Fitting a nanobody to ribosomal protein uL23

A surface that mixes charged and oily groups poses a double problem: a binder must cover the hydrocarbon while compensating any charge it strips of water. The site considered here, on large ribosomal subunit protein uL23 from Chthonomonas, is such a mixture, assembled from loops, strands and helices.

Target sequence: MRDPHEIIERPLLTEKTNAQAGLNKYHFRVRLDANKFEIAQAIQTIYAHQGVKVLSVNTMRVKGKKRRALVRGGKPGYSPTWKKAIVTTDRPLTLFEGV

Starting nanobody (VHH): QVQLQESGGGLVQAGGSLRLSCKASGIIPKFLNETWYRQAPGKERELVALIFSDGDTYTVDSVKGRFTISRDNVQNTVYLEMNNLKPEDTAVYYCNARDLKTFRDYWGQGTQVTVSS

Co-folded model of the target and the binder:
Amino acid sequence: MRDPHEIIERPLLTEKTNAQAGLNKYHFRVRLDANKFEIAQAIQTIYAHQGVKVLSVNTMRVKGKKRRALVRGGKPGYSPTWKKAIVTTDRPLTLFEGV
Amino acid sequence: QVQLQESGGGLVQAGGSLRLSCKASGIIPKFLNETWYRQAPGKERELVALIFSDGDTYTVDSVKGRFTISRDNVQNTVYLEMNNLKPEDTAVYYCNARDLKTFRDYWGQGTQVTVSS
Repeated sequence: MRDPHEIIERPLLTEKTNAQAGLNKYHFRVRLDANKFEIAQAIQTIYAHQGVKVLSVNTMRVKGKKRRALVRGGKPGYSPTWKKAIVTTDRPLTLFEGV
Repeated sequence: QVQLQESGGGLVQAGGSLRLSCKASGIIPKFLNETWYRQAPGKERELVALIFSDGDTYTVDSVKGRFTISRDNVQNTVYLEMNNLKPEDTAVYYCNARDLKTFRDYWGQGTQVTVSS
């Protein structure tokens, strides 16, 4: 199994994701080639000390955002497509102290 | 081992501004994120603002629009720019950094911010 920290790139924190944390749903940016089973195992490994169990994982691909042109008058580029995972747990998961 | 040092705190009148700094020194690992917390007397420590290694940020609603977190990777320094300060912002402000690989937290000793009416 690959290093869990290579599979789980970082948590996503926005007003919407913070509201969903009250439902034990947590949003992560994950490797594009990661599947649901790898993501679930990685979360359980990273947060093993909290005794949380992953109940489900939903993934989706997110199209990259437009970027400003690299040169004056040039065409804008897009940031790469990335993968989002929504992980549902059986109990609250603490991602950051005081959140 | 990494050491974090906050600076820039002090006494300021309501409506004023301060910029806090958190300088990392020593053997500096790659961080997942850096975070500013604050703790007022008799209250639990609370998250204020967070910056990820890719530059994405998060700021709590109570200070959104007034506080801005930023990072200078050359100086290994994270800033909290605080504007339109209110007496409710009075607290000890703590810098935190989380190790990318281990998720270990490192803390500074804190800097006092006092906002007088």

Residues are numbered sequentially along each chain, without an antibody numbering scheme. All structures and outcomes here are computed, and real molecules may behave differently.

At the outset, the binder's CDR2 loop meets target Arg10 with two aspartates and covers target Pro11, Leu13, Thr14 and Phe96 with hydrophobic and aromatic side chains. CDR3 reaches target His5, Ile46, Leu95 and Phe96, while the framework meets target Glu15, Glu97 and Val99. Each step makes two swaps in the incumbent, the best design so far.

Step 1. With Y58I+L100P, predicted affinity for the target falls sharply. In the incumbent, binder Tyr58 in CDR2 rests on target Leu13 and Thr14, and binder Leu100 in CDR3 only grazes target His5. The variant has no reliable placement. Isoleucine offers less flat surface than tyrosine and proline constrains the backbone, so either could be responsible. The starting design stays.

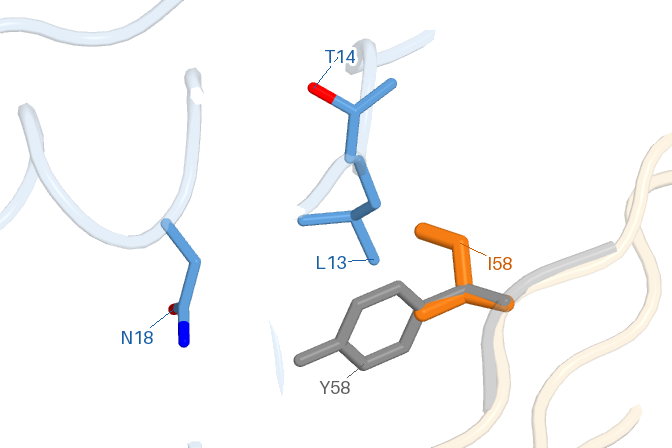
Y58I overlaid on the incumbent's pose near target Leu13, Thr14 and Asn18, with the old side chain gray, the new one orange and target residues blue. Here and below, any dashes link polar atoms that lie close in one sampled model; only those that persist from model to model count as bonds in the text.

Step 2. Swapping in F52W+D56E is expected to make a stronger binder. Binder Trp52 keeps the phenylalanine's contacts with target Arg10, Pro11 and Phe96 but gives up Leu13. Binder Glu56 preserves the salt bridge to target Arg10, and binder Thr102 gains a backbone hydrogen bond to target His5. That bond may contribute, though neither swap can be credited alone. Both enter the incumbent.

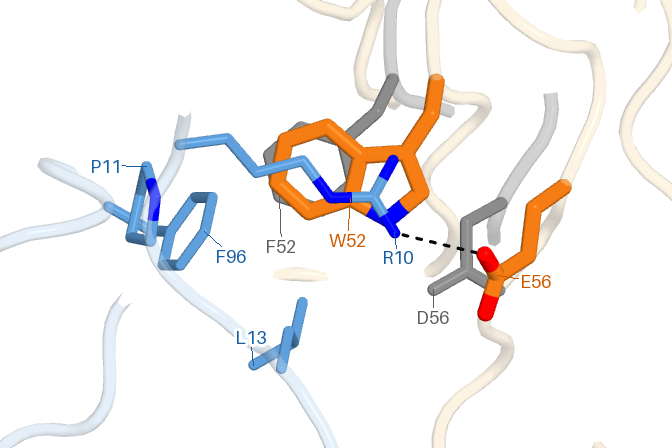
F52W+D56E with target Arg10, Pro11, Leu13 and Phe96.

Step 3. Computationally, the binder carrying K30R+Y58I binds less well than the incumbent. Binder position 30 in CDR1 makes no lasting contact with either side chain. Binder Tyr58, which now also hydrogen-bonds to target Asn18, is the likelier source of the loss: isoleucine retains target Leu13 but neither Thr14 nor Asn18. Binder Trp52 also slips off target Pro11. Neither swap is kept.

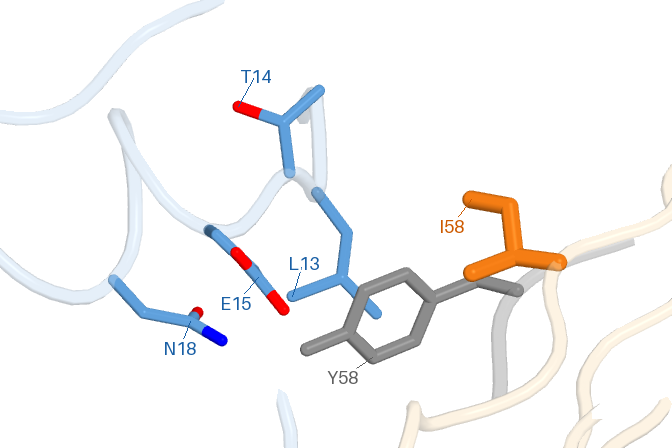
Y58I with target Leu13, Thr14, Glu15 and Asn18.

Step 4. For W52N+T102S, modelled affinity drops steeply, and no dependable complex emerges. Binder Trp52 covers target Arg10, Pro11 and Phe96, a largely nonpolar surface that small, polar asparagine probably cannot fill. Binder Thr102 bonds to target His5 through its backbone, which serine could in principle also do. The incumbent stands.

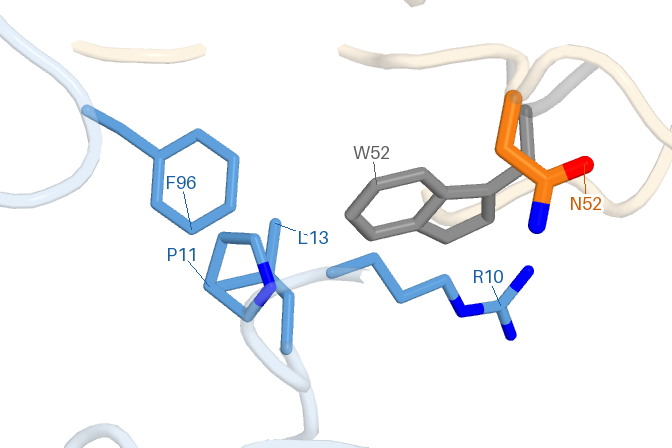
W52N overlaid on the incumbent's pose near target Arg10, Pro11, Leu13 and Phe96.

Step 5. Introducing E56D+Y58D is predicted to leave a much weaker binder, with no settled pose. Aspartate at binder position 56 already pairs with target Arg10 in the starting design, so suspicion falls on position 58. There a short carboxylate replaces the ring lying on target Leu13 and Thr14, and it might also repel target Glu15. The pair is discarded.

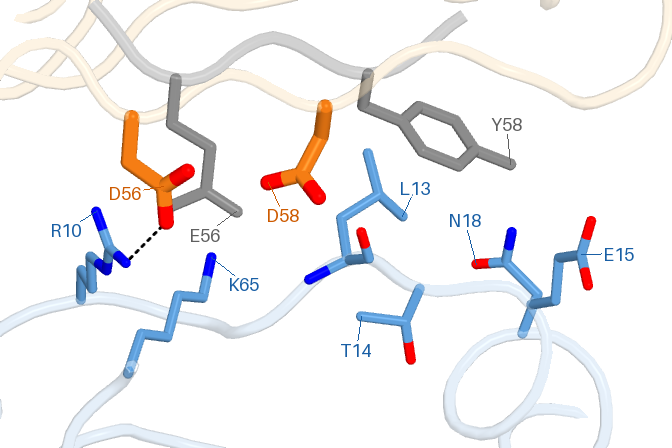
E56D+Y58D with target Arg10, Leu13, Thr14, Glu15 and Asn18.

Step 6. In the calculation, W52F+F103W compares favorably with the incumbent. Binder Phe52 recovers target Leu13. In CDR3, binder Trp103 keeps the phenylalanine's contacts with target His5, Ile8 and Ile46 and extends to Arg10 and Pro11, although framework Trp107 loses touch with target Glu97. The broader indole plausibly covers more of this patch, but the gain belongs to the pair, and both are carried forward.

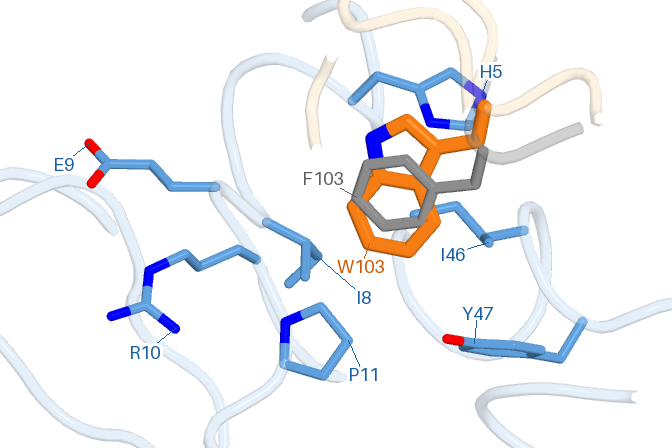
F103W with target His5, Ile8, Arg10, Pro11 and Ile46.

Step 7. With N33L+F52A, computed affinity is far lower, and the binder cannot be placed with confidence. Binder Asn33 in CDR1 merely brushes target Phe96, whereas binder Phe52 spans target Arg10, Pro11, Leu13 and Phe96. Cutting that ring back to a methyl group probably hollows out the middle of the interface. The incumbent is unchanged.

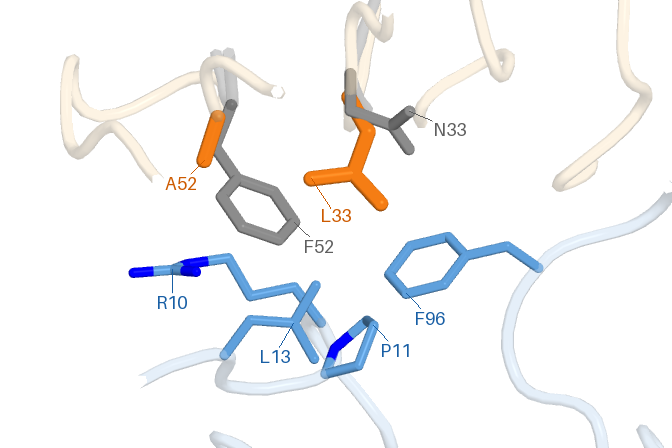
N33L+F52A with target Arg10, Pro11, Leu13 and Phe96.

Step 8. Swapping in L32N+F52L is expected to weaken binding greatly, and no credible pose results. Binder Leu32 in CDR1 and Phe52 both lie against target Arg10. Leucine at 52 remains hydrophobic but lacks a flat face, which suggests that shape matters, although the polar replacement at 32 could also explain the loss. Neither is retained.

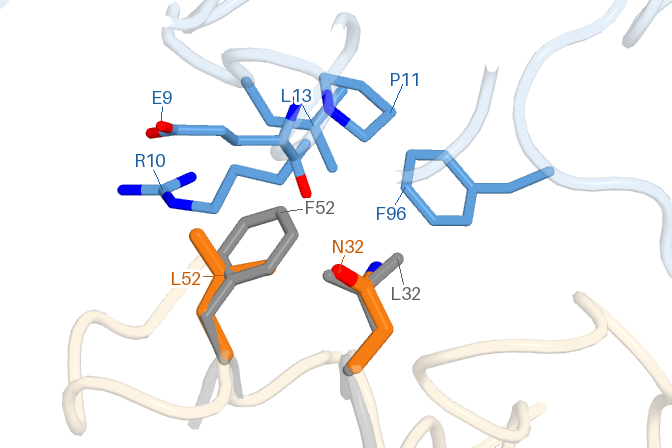
L32N+F52L overlaid on the incumbent's pose near target Arg10, Pro11, Leu13 and Phe96.

Step 9. The binder carrying E56D+K101S is computed to bind better than the incumbent. Binder Asp56 maintains the salt bridge to target Arg10. In CDR3, Lys101 has only marginal contact with target His5, whereas Ser101 forms a backbone hydrogen bond to it. The loop may sit more snugly, or the shorter acid may suit the arginine better. This variant becomes the incumbent.

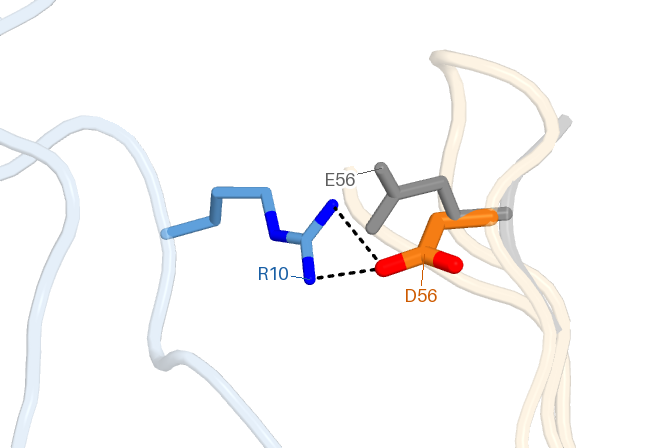
E56D with target Arg10.

Step 10. For D54L+D56G, predicted affinity declines severely. Binder Asp54 and Asp56 each form a salt bridge with target Arg10, and neither leucine nor glycine can. No trustworthy pose remains, presumably because covering an arginine is costly without a countercharge. Both aspartates stay.

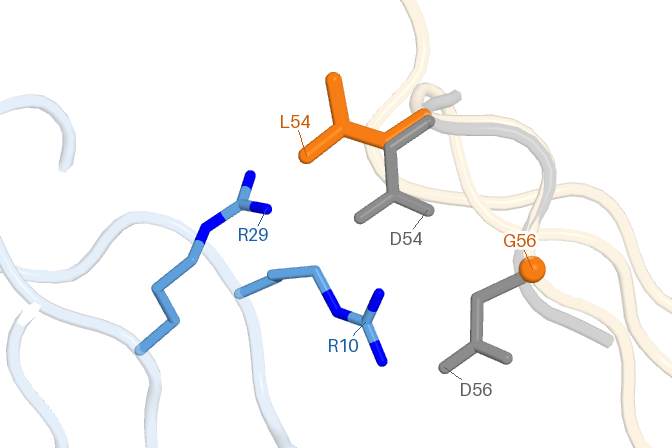
D54L+D56G overlaid on the incumbent's pose near target Arg10 and Arg29.

Step 11. Introducing N33E+Y58S should, by the model, give a far weaker binder, with its placement unresolved. Serine has a hydroxyl but probably lacks the reach to replace binder Tyr58 at target Leu13, Thr14 and Asn18. Glutamate at binder position 33 may also put an unwelcome charge near target Phe96. The incumbent holds.

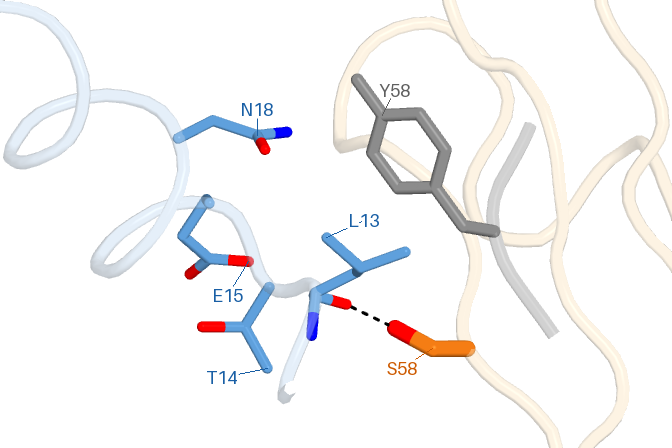
Y58S with target Leu13, Thr14, Glu15 and Asn18.

Step 12. Computationally, D56E+S101F compares unfavorably with the incumbent. Binder Glu56 still pairs with target Arg10, and binder Phe101 keeps the serine's backbone hydrogen bond to target His5. The contacts therefore leave the decline unexplained, and both swaps are dropped.

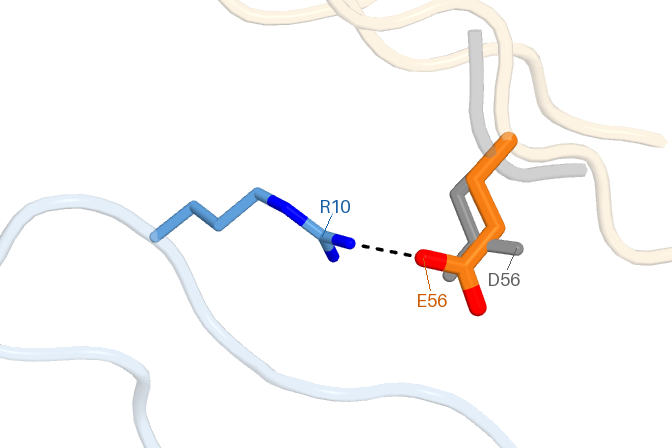
D56E with target Arg10.

Step 13. With F52D+W103V, modelled affinity is greatly reduced, and no convincing complex forms. The incumbent's Phe52 and Trp103 both touch target Arg10 and Pro11, and the tryptophan now reaches Tyr47 as well as His5, Ile8 and Ile46. Aspartate and valine probably leave much of this surface bare. The incumbent keeps both rings.

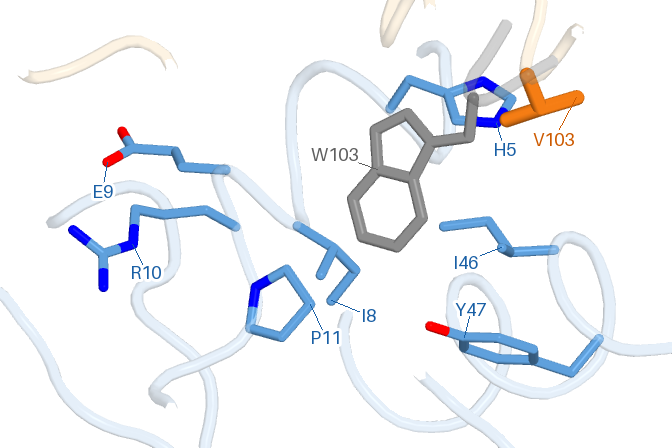
W103V overlaid on the incumbent's pose near target His5, Ile8, Arg10, Pro11, Ile46 and Tyr47.

Step 14. Swapping in L50D+T102K is predicted to leave a much weaker binder that has no well-defined pose. Binder Leu50 in CDR2 presses against target Phe96, where a carboxylate would likely lose water without gaining a partner. Lysine at binder position 102 might separately disturb the backbone bond to target His5. The pair is set aside.

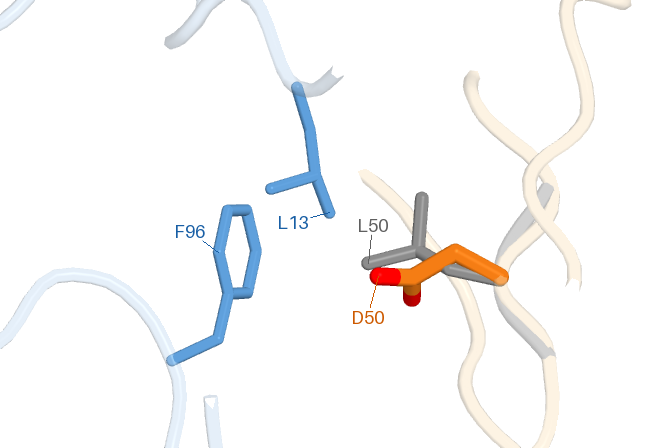
L50D overlaid on the incumbent's pose near target Leu13 and Phe96.

Step 15. The binder carrying L50T+D54Y is computed to bind far less well than the incumbent, and its position is uncertain. Threonine offers target Phe96 less hydrocarbon than binder Leu50 does, and tyrosine cannot reproduce the salt bridge from binder Asp54 to target Arg10. Either deficit could matter. Neither swap is adopted.

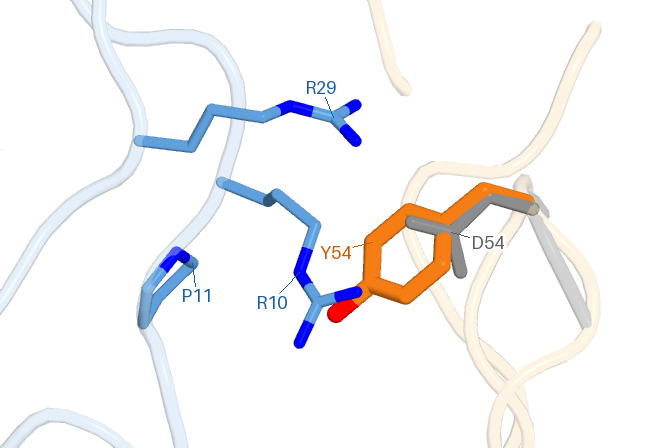
D54Y overlaid on the incumbent's pose near target Arg10, Pro11 and Arg29.

Step 16. For Y58I+R98M, predicted affinity worsens, and the binder adopts a different pose. In the incumbent, CDR3 residue Arg98 hydrogen-bonds to the backbone of target Leu95 and lies on Phe96. Binder Met98 instead touches target Leu55, while binder Ile58 leaves the tyrosine's site for target Gln44 and Ala48. Because Ile58 stays on target Leu13 in step 3, the arginine may help fix the orientation. The incumbent remains.

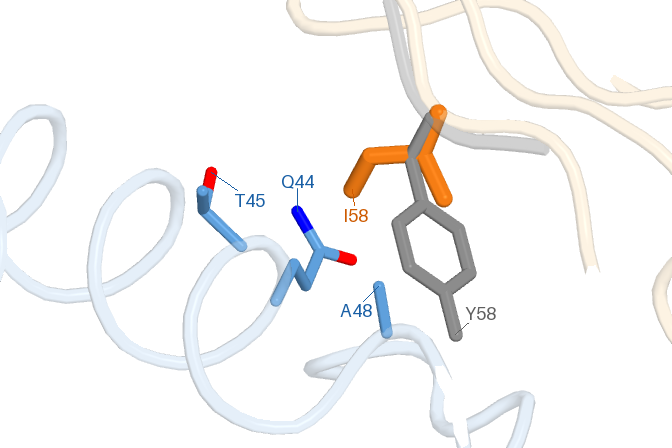
Y58I in an overlay of the two designs, with target Gln44, Thr45 and Ala48.

Step 17. Introducing D54G+Y58M is expected to make a far weaker binder, without a reliable pose. Glycine removes one of the binder's salt bridges to target Arg10. Flexible methionine is probably a poor substitute for the tyrosine ring on target Leu13 and Thr14, and for its hydrogen bond to Asn18. Both swaps are declined.

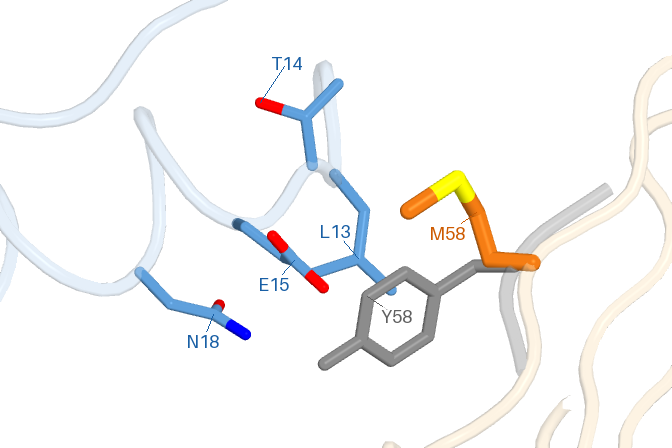
Y58M overlaid on the incumbent's pose near target Leu13, Thr14, Glu15 and Asn18.

The best design overall is the incumbent from step 9. Since positions 52 and 56 return to their original residues, it differs from the start only by K101S+F103W. It is predicted to bind far better than the start, with moderate confidence in the modelled interface.

Final sequence: QVQLQESGGGLVQAGGSLRLSCKASGIIPKFLNETWYRQAPGKERELVALIFSDGDTYTVDSVKGRFTISRDNVQNTVYLEMNNLKPEDTAVYYCNARDLSTWRDYWGQGTQVTVSS

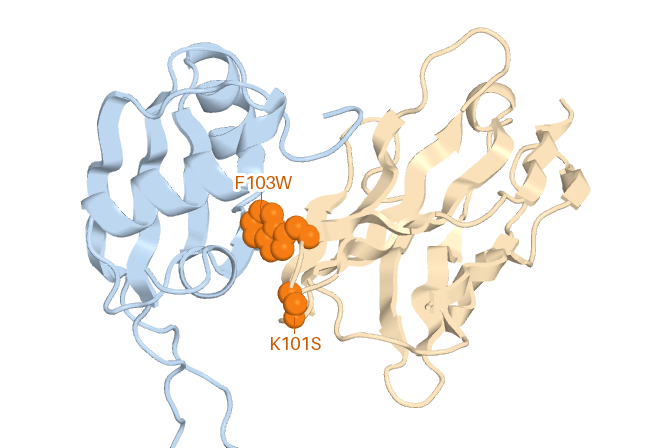
The final complex, with the target pale blue, the binder pale orange and the side chains that differ from the start shown as orange spheres.

The predictions favor surrounding target Arg10 with both charge and nonpolar surface: carboxylates at binder positions 54 and 56, with aspartate at both in the best design, beside Leu32, an aromatic ring at 52 and tryptophan at 103. The two rings also cover the target's neighboring hydrophobic residues. Binder Tyr58 suits target Leu13, Thr14 and Asn18 by combining a ring with a hydroxyl, while binder Leu50 and Arg98 rest against target Phe96. Binder Ser101 and Thr102 hold target His5 through backbone hydrogen bonds. The framework's contacts, including salt bridges from Arg45 to target Glu97 and from Lys64 to target Glu15, go untested.

The same predictions disfavor non-aromatic residues at binder positions 52 and 58, a small side chain at 103, polar or charged residues at 50, and loss of the acids facing target Arg10. Because every step pairs two swaps, these preferences are inferences, best supported where they recur, at positions 52, 54 and 58.